Client: The target is a Bifidobacterium protein containing an MmyB-like transcription regulator ligand-binding domain, and this may be just one domain of it: MEFQPMIHPRIHRTHPDIDQQDILEVWRNALVSAPVINSQGSRKVWLTLGFDGQGRLMELASVNDDARLWMVFHAMTPPSRKTLREFLTRGRD

The starting antibody Fv, numbered sequentially along each chain, is: VH: EVKLEESGGGLVQPGGSMKLSCVASGFKSDRGIINWVRQSPEKGLEWVAEIFVLKDGDVTYYAESVKGRFTISSDKSKRSVYLQMNNLRAEDTGIYFCSLTESYHRYWGQGTLVTVSS VL: QAVVTQESALTTSPGETVTLTCRSSTGDASMFDNINWVQEKPDHLFTGLIGGTEDRTPGVPARFSGSLIGDKAALTITGAQTDDEAIYFCALFGEDDTVFGGGTKLTVL

Here is the predicted structure of the unmutated complex.
């Protein structure tokens, strides 16, 4: 994605080993992104997998506020087992 | 079509080491989810380890009871997954199965017996 | 540390419909994204029946179906056969661990 997201500052507070530059690298070079199945909120949540600049596989969660603004509110490395199953069992490439 | 075959089990003393192999055929070769599961009379079926085989590497997870002692790995060229078991304890005794998940469908091997006894 | 509970034993007759259940101590079965049912026959012959709660593995007879009933996962055998006598396990895939039930021994008389 060419458009740079906003990154929630809570991510670094809860994951001191993940900084904003790591998240931006994952976002820029995302391997796969998909919406959360059965999302019921006013905003659709998207899961993203990709490698950061250090070679760590990372998952991101983001929302798009209808004005084409993306907010990454969650990042985790390595990805959760749930996320990996989601992308590997449901036919995602 | 999907077939799994475990091997490498046997008798080992406490504190010893053993390596199990799981050879898989009849499935997509470059990605998958493989688990090791063991069965014992005392504990029934118990999950041991999981490997997510990806194009660019593997991601591994372990049951708390085996963390630091067991290592799961893959060799894509041989369509194989391995379980290296170190510092074995009597409670590790059981029949070890590999299982493969493909599109929510789970396939099992025949199992290989591991006995940890003085 | 979920505990997965299944009926210890059930008895049915050929042609009957029987439902096996699977419940987690930590919450509603609908919270798990990958619920499996596995059949064990002698000697330690395991066959995956159902994955993803209701997805039947190719080659598994259509009389086997998976579903959610209330807060439990369920395996239903519609028109049981004597060959269905086996032990049936459910498995719940969680974030920190994968937990198997104790198994239900199904007798078909």
């Amino acid at each position: 994605m060419e458009f740079q997201p906003m990154i929630h500052p809570r991510i670094h507070r809860t994951h001191p080993d993940i900084d904003q530059q790591d998240i931006l690298e994952v976002w820029r070079n995302a391997l796969v992104s998909a919406p959360v199945i059965n999302s019921q909120g006013s905003r659709k949540v998207w899961l993203t997998l990709g490698f950061d600049g250090q070679g760590r596989l990372m998952e991101l969660a983001s929302v798009n506020d209808d004005a084409r603004l993306w907010m990454v509110f969650h990042a985790m490395t390595p990805p959760s087992r749930k996320t990996l199953r989601e992308f590997l069992t449901r036919g995602r490439d | 079509e999907v077939k799994l075959e475990e091997s490498g089990g046997g008798l080992v003393q406490p504190g010893g080491s053993m390596k199990l192999s799981c050879v898989a055929s009849g499935f997509k070769s470059d990605r998958g989810i493989i688990n090791w599961v063991r069965q014992s009379p005392e504990k029934g079926l118990e999950w041991v380890a999981e490997i997510f085989v990806l194009k660019d590497g593997d991601v591994t997870y372990y049951a708390e009871s085996v963390k630091g002692r067991f290592t799961i790995s893959s060799d894509k060229s041989k369509r194989s997954v391995y379980l290296q078991m170190n510092n074995l304890r009597a409670e590790d005794t059981g029949i070890y199965f590999c299982s493969l998940t493909e599109s929510y469908h789970r396939y099992w091997g025949q199992g290989t017996l591991v006995t940890v006894s003085s | 540390q979920a505990v997965v509970t299944q009926e210890s034993a059930l008895t049915t007759s050929p042609g009957e419909t029987v439902t096996l259940t699977c419940r987690s101590s930590t919450g509603d079965a609908s919270m798990f994204d990958n619920i499996n049912w596995v059949q064990e026959k002698p000697d330690h012959l395991f066959t995956g029946l159902i994955g993803g709660t209701e997805d039947r593995t190719p080659g598994v007879p259509a009389r086997f179906s998976g579903s959610l009933i209330g807060d439990k996962a369920a395996l239903t055998i519609t028109g049981a056969q004597t060959d269905d006598e086996a032990i049936y396990f459910c498995a719940l895939f969680g974030e920190d661990d994968t937990v198997f039930g104790g198994g239900t021994k199904l007798t078909v008389l």

Where is the site?

Consultant: It spans the target's helical R81, K82, L84, R85, F87, L88 and T89, strand residues L31, V32, F51 and L57, and loop residues P79, S80 and R90 to R92. Every structure, gain, loss and tie here is computed, not measured. The starting Fv has no reliable pose, so its contacts are unknown.

Client: What about VH N to S at position 35 and F to L at 52, with VL E to K at 95?

Consultant: Predicted affinity holds level. The pose stays unresolved, and the start remains the current lead.

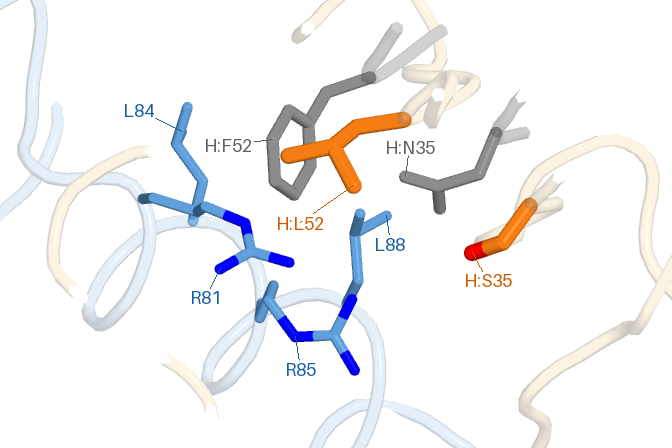
VH F to L at 52 and N to S at 35 near target R81, L84, R85 and L88, with old side chains gray, new ones orange and the target blue. Here and below, any dashes link polar atoms that lie close in one sampled model; a bond that most other predictions lack is treated as absent in the text.

Client: And VH E to R at position 50 and Y to I at 104, with VL N to Q at 34?

Consultant: The calculation disfavors them. Neither version settles into a pose, so contacts cannot explain why.

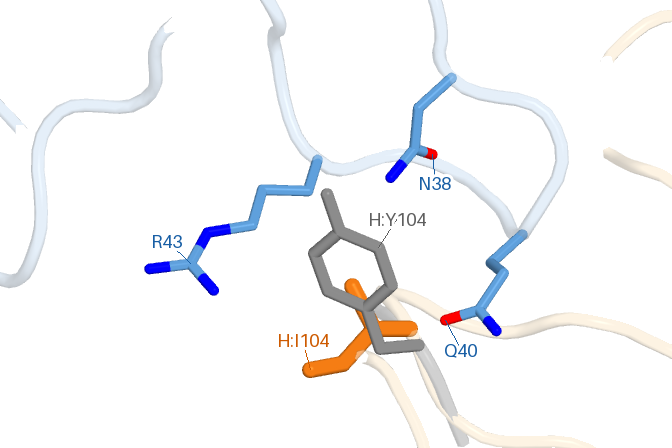
VH Y to I at 104, overlaid near target N38, Q40 and R43.

Client: VH I to E at position 33, with VL F to Y at 93?

Consultant: This step is computed to be neutral and is not kept. VH E33 forms a salt bridge with target R85, and VL Y93 grazes R81 and R85, without a net gain.

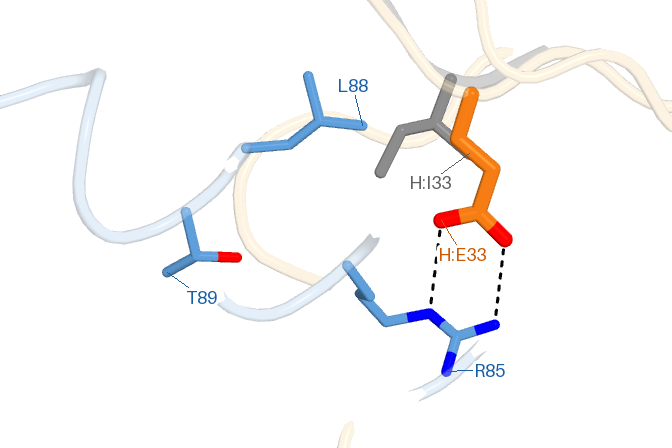
VH I to E at 33, with target R85, L88 and T89.

Client: VH T to R at position 101, in CDR-H3, with VL F to L at 93, in CDR-L3?

Consultant: Predicted affinity rises, and this becomes the current lead. VH R101 hydrogen-bonds to target T89, despite lying near the like-charged R85, while VL L93 packs against R85. Arginine's reach and leucine's fit may both help; neither is isolated.

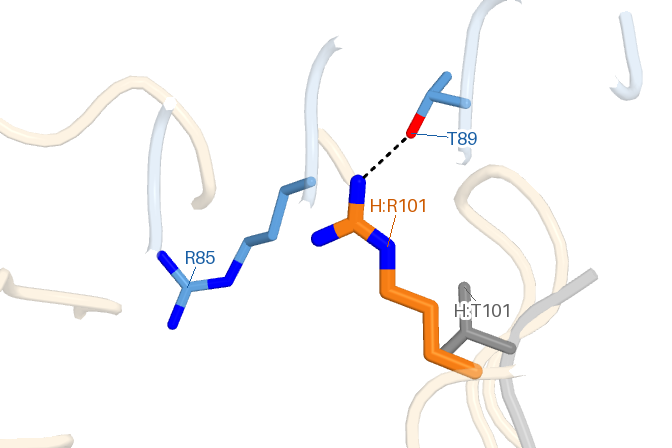
VH T to R at 101, with target R85 and T89.

Client: VH D56 now rests on target F51, and VH S103 hydrogen-bonds to target D93. What about D to Q at position 56 and S to E at 103?

Consultant: The calculation is indifferent, so the current lead stays. Q56 still meets F51, E103 only brushes T89, and VH R31 gains packing on L88. The lost hydrogen bond seems dispensable or offset.

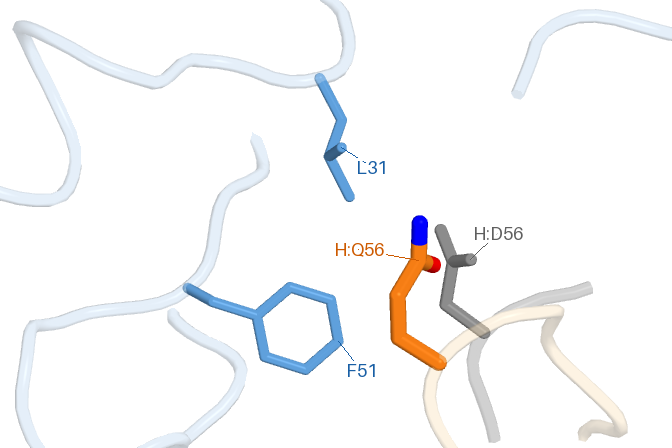
VH D to Q at 56, with target L31 and F51.

Client: VH L54 packs against target L88, and VL D33 skims K82. Suppose VH takes L to Q at position 54, and VL D to S at 33?

Consultant: Predicted affinity falls sharply, and no dependable pose remains. Polar glutamine probably suits that hydrophobic contact poorly, though removing an acid near K82 could also matter.

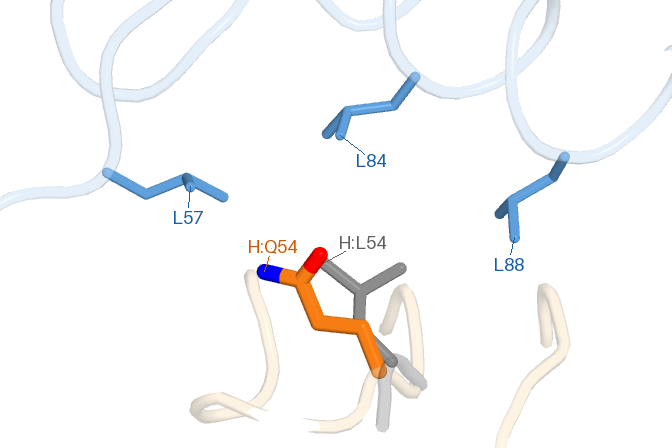
VH L to Q at 54, overlaid near target L57, L84 and L88.

Client: VH E50 forms salt bridges with target R81 and R85. How about E to Y at position 50, plus D to E at VL 33, beside K82?

Consultant: The pair is strongly disfavored by the calculation, and the pose becomes uncertain. Tyrosine cannot balance those arginines' charge. The earlier arginine at VH 50 also belongs to a losing set, suggesting an acid suits this spot, though neither substitution comes alone.

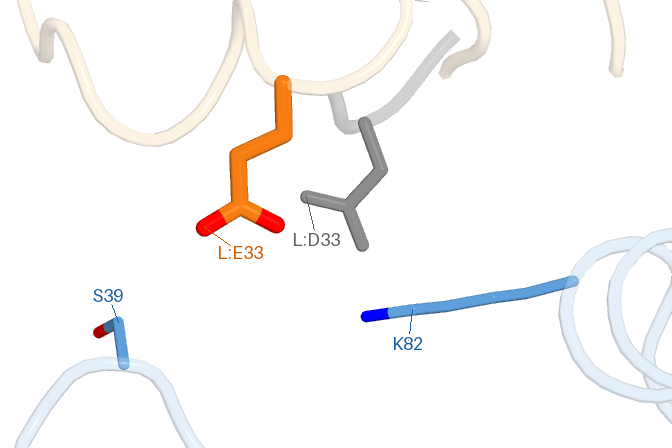
VL D to E at 33, overlaid near target S39 and K82.

Client: VH R31 lightly touches target L88, G91 and R92, and VH N35 grazes R81. What of R to M at position 31 and N to Q at 35?

Consultant: They are computed to be unfavorable, leaving no clear pose. Such faint original contacts do little to explain the loss.

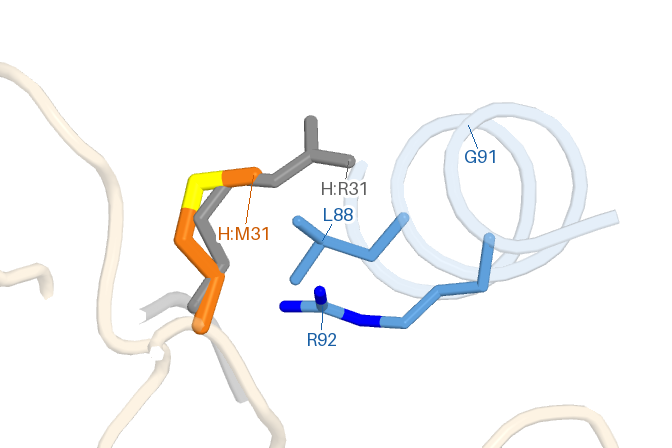
VH R to M at 31, with target L88, G91 and R92.

Client: VH F52 lies against target R81, L84, R85 and L88, and VL L93 against R85. What happens with F to Y at position 52 and L to W at 93?

Consultant: Predicted affinity falls steeply, with no trustworthy pose. Both side chains grow, and a hydroxyl or an indole ring may crowd the closely packed helix face.

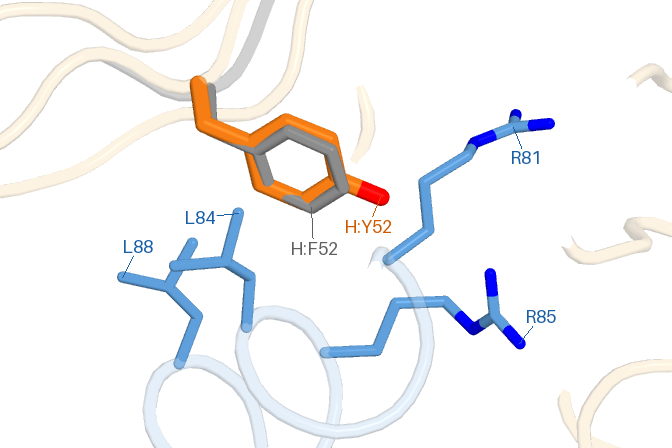
VH F to Y at 52, with target R81, L84, R85 and L88.

Client: VH I33 packs against target R85 and L88, while VL N34 just reaches R85. And with I to K at position 33 and N to G at 34?

Consultant: That is computed to be highly unfavorable, and the pose is lost. Lysine plausibly repels R85, which glutamate pairs with in the earlier step, but the glycine may contribute by loosening CDR-L1.

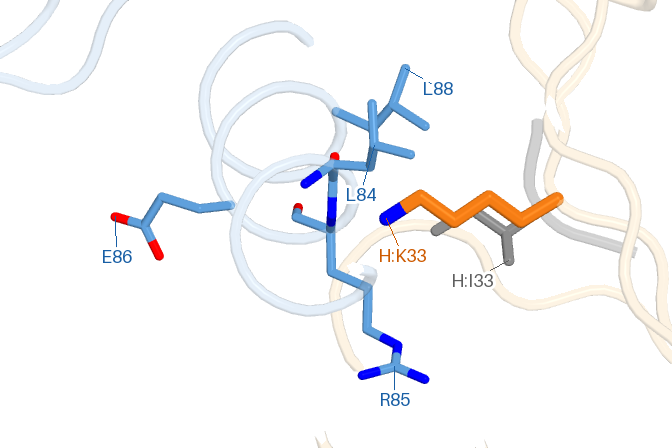
VH I to K at 33, overlaid near target L84, R85, E86 and L88.

Client: Consider VH S to P at position 29 and D to G at 56, with VL D to N at 97. S29 has no stable contact, D56 rests on target F51, and D97 brushes R81.

Consultant: Predicted affinity hardly moves, and none is kept. P29 stays clear, G56 only grazes F51, N97 still brushes R81, and VH R31 gains packing on G91. With glutamine and glycine both tolerated, VH 56 looks permissive.

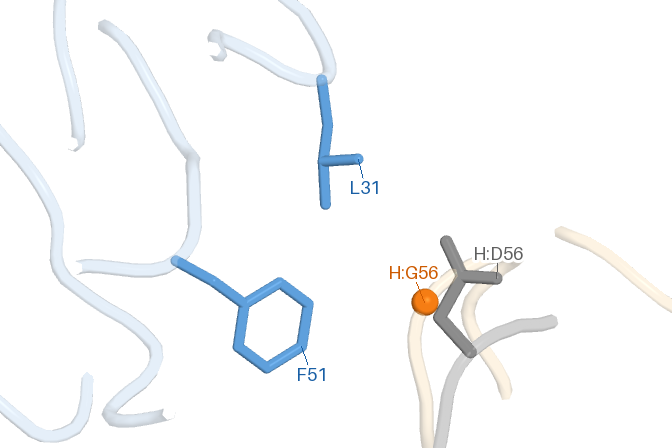
VH D to G at 56, with target L31 and F51.

Client: VH G to A at position 57, with VL F to D at 32? Neither old residue holds a contact.

Consultant: The calculation favors this step, making it the current lead. VH A57 lightly touches target F51, and VL D32 makes no lasting contact. Alanine may steady CDR-H2, or the acid may complement the basic site from afar; contacts alone explain little.

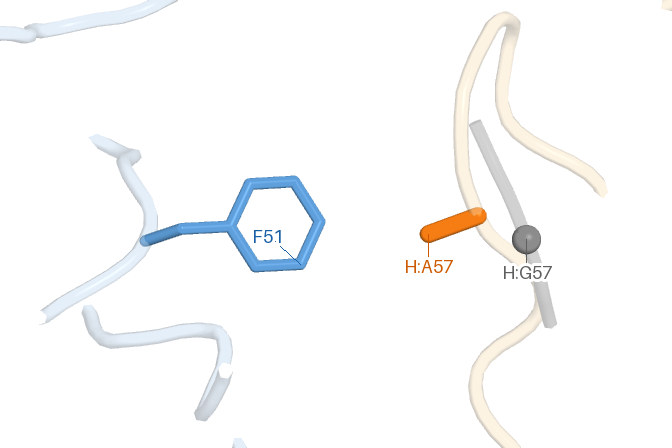
VH G to A at 57, with target F51.

Client: What about I to L at VH position 33, which sits on target R85 and L88, with E to D at VL 54, which has no steady contact?

Consultant: Predicted affinity falls a long way. L33 keeps L88 but not R85, and VH L54 leaves L88, although VH R31 gains a hydrogen bond to the F87 backbone. Lost packing might be responsible, but the pair cannot be separated.

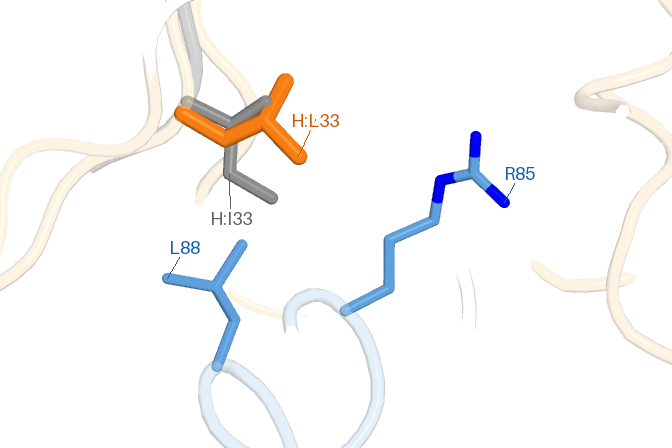
VH I to L at 33, with target R85 and L88.

Client: VH S to D at position 29, with VL A to L at 29? Neither old residue engages the target.

Consultant: This is disfavored by the calculation. The replacements make no steady contacts either, so the interface offers no explanation.

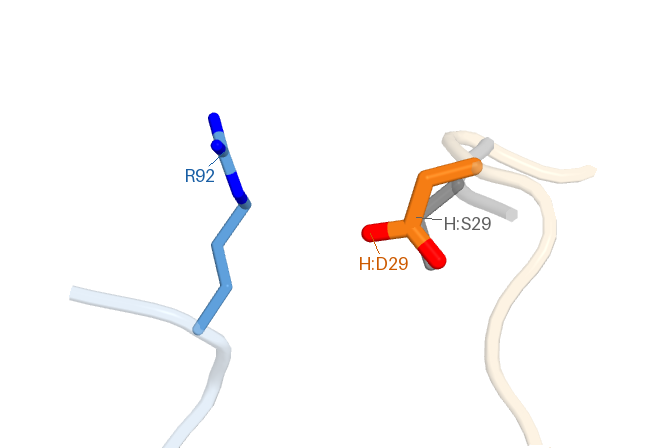
VH S to D at 29, with target R92.

Client: Take VH I to L at position 33 again, now with VH D to I at 58 and VL D to E at 28. Only I33 has firm contacts, with target R85 and L88.

Consultant: Predicted affinity rises greatly, giving a new current lead. L33 packs on L88, while I58 and E28 make no steady contact. VH R31 gains hydrogen bonds to the F87 and R90 backbone and packs against R92. Meanwhile VH W47 loses its packing on R81, and VH F52 on R81 and R85. The binder may be reseating toward the target's C-terminal loop. Since L33 also appears in a large loss, its companions evidently matter.

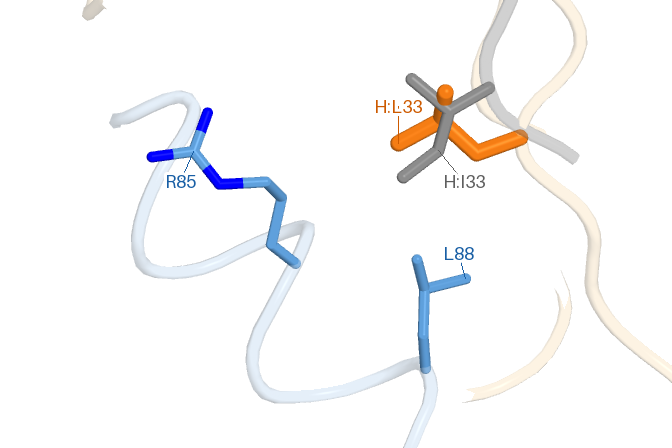
VH I to L at 33, with target R85 and L88.

Client: VH K28 has no stable contact, and VL N34 now hydrogen-bonds to target R85. What about K to T at position 28 and N to T at 34?

Consultant: The calculation finds little difference, and the current lead stands. Neither threonine holds a contact, so that hydrogen bond appears nonessential.

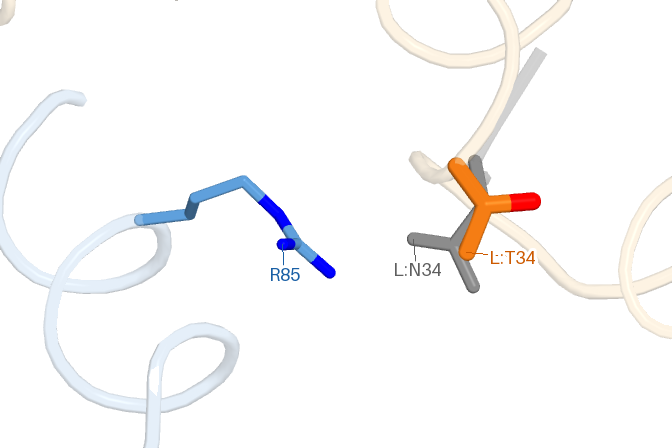
VL N to T at 34, with target R85.

Client: VH S29 now hydrogen-bonds to target R92, and VH G32 skims L88. How do S to D at position 29 and G to Y at 32 fare?

Consultant: They are computed to be neutral and are not kept. D29 makes a salt bridge with R92, Y32 still only skims L88, and VH Y61 gains a hydrogen bond to the P79 backbone. An exposed salt bridge may offer little over the hydrogen bond it replaces.

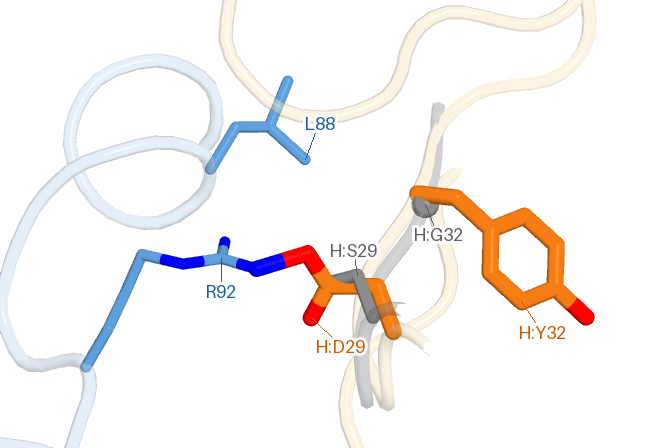
VH S to D at 29 and G to Y at 32, with target L88 and R92.

Client: Which design is best overall?

Consultant: The current lead, whose predicted affinity is far above the start's, though its modelled interface is only moderately certain. It carries VH L33, A57, I58 and R101, with VL E28, D32 and L93: VH: EVKLEESGGGLVQPGGSMKLSCVASGFKSDRGLINWVRQSPEKGLEWVAEIFVLKDAIVTYYAESVKGRFTISSDKSKRSVYLQMNNLRAEDTGIYFCSLRESYHRYWGQGTLVTVSS VL: QAVVTQESALTTSPGETVTLTCRSSTGEASMDDNINWVQEKPDHLFTGLIGGTEDRTPGVPARFSGSLIGDKAALTITGAQTDDEAIYFCALLGEDDTVFGGGTKLTVL

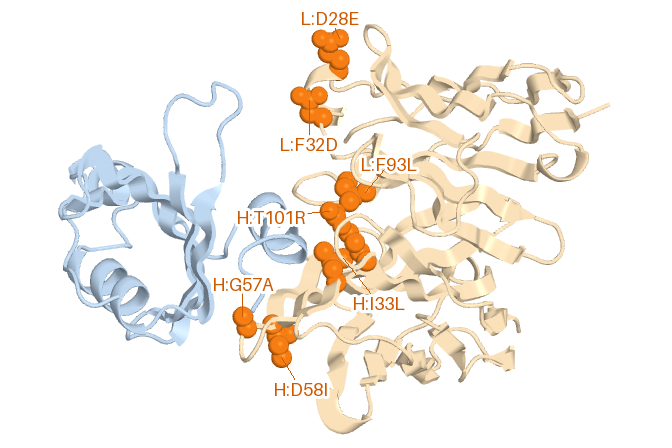
The final complex, target pale blue and binder pale orange, with side chains changed from the start as orange spheres.

Client: What does this target want from a binder?

Consultant: The predictions favor hydrophobic cover for target L84 and L88, supplied by VH L33, F52 and V59 and framework Y61. Beside them, nonpolar VH L54 and A57 meet target V32 and L57.

Target R81 and R85 call for acidic and hydrogen-bonding partners. VH E50 pairs with R81, and CDR-L3 adds hydrogen bonds through VL G94, E95, D97 and T98, while compact VL L93 packs on R85. Long side chains suit the far end of the helix: VH R31 bonds to the target backbone at F87, R90 and G91, VH R101 lies across R85 and L88, and VH Y104 covers T89.

Because substitutions come in groups, the warnings are inferences. The predictions favor keeping the acid at VH 50 and avoiding lysine at VH 33, a polar residue at VH 54, and added bulk at VH 52 together with VL 93. A new salt bridge is no guarantee of a computed gain.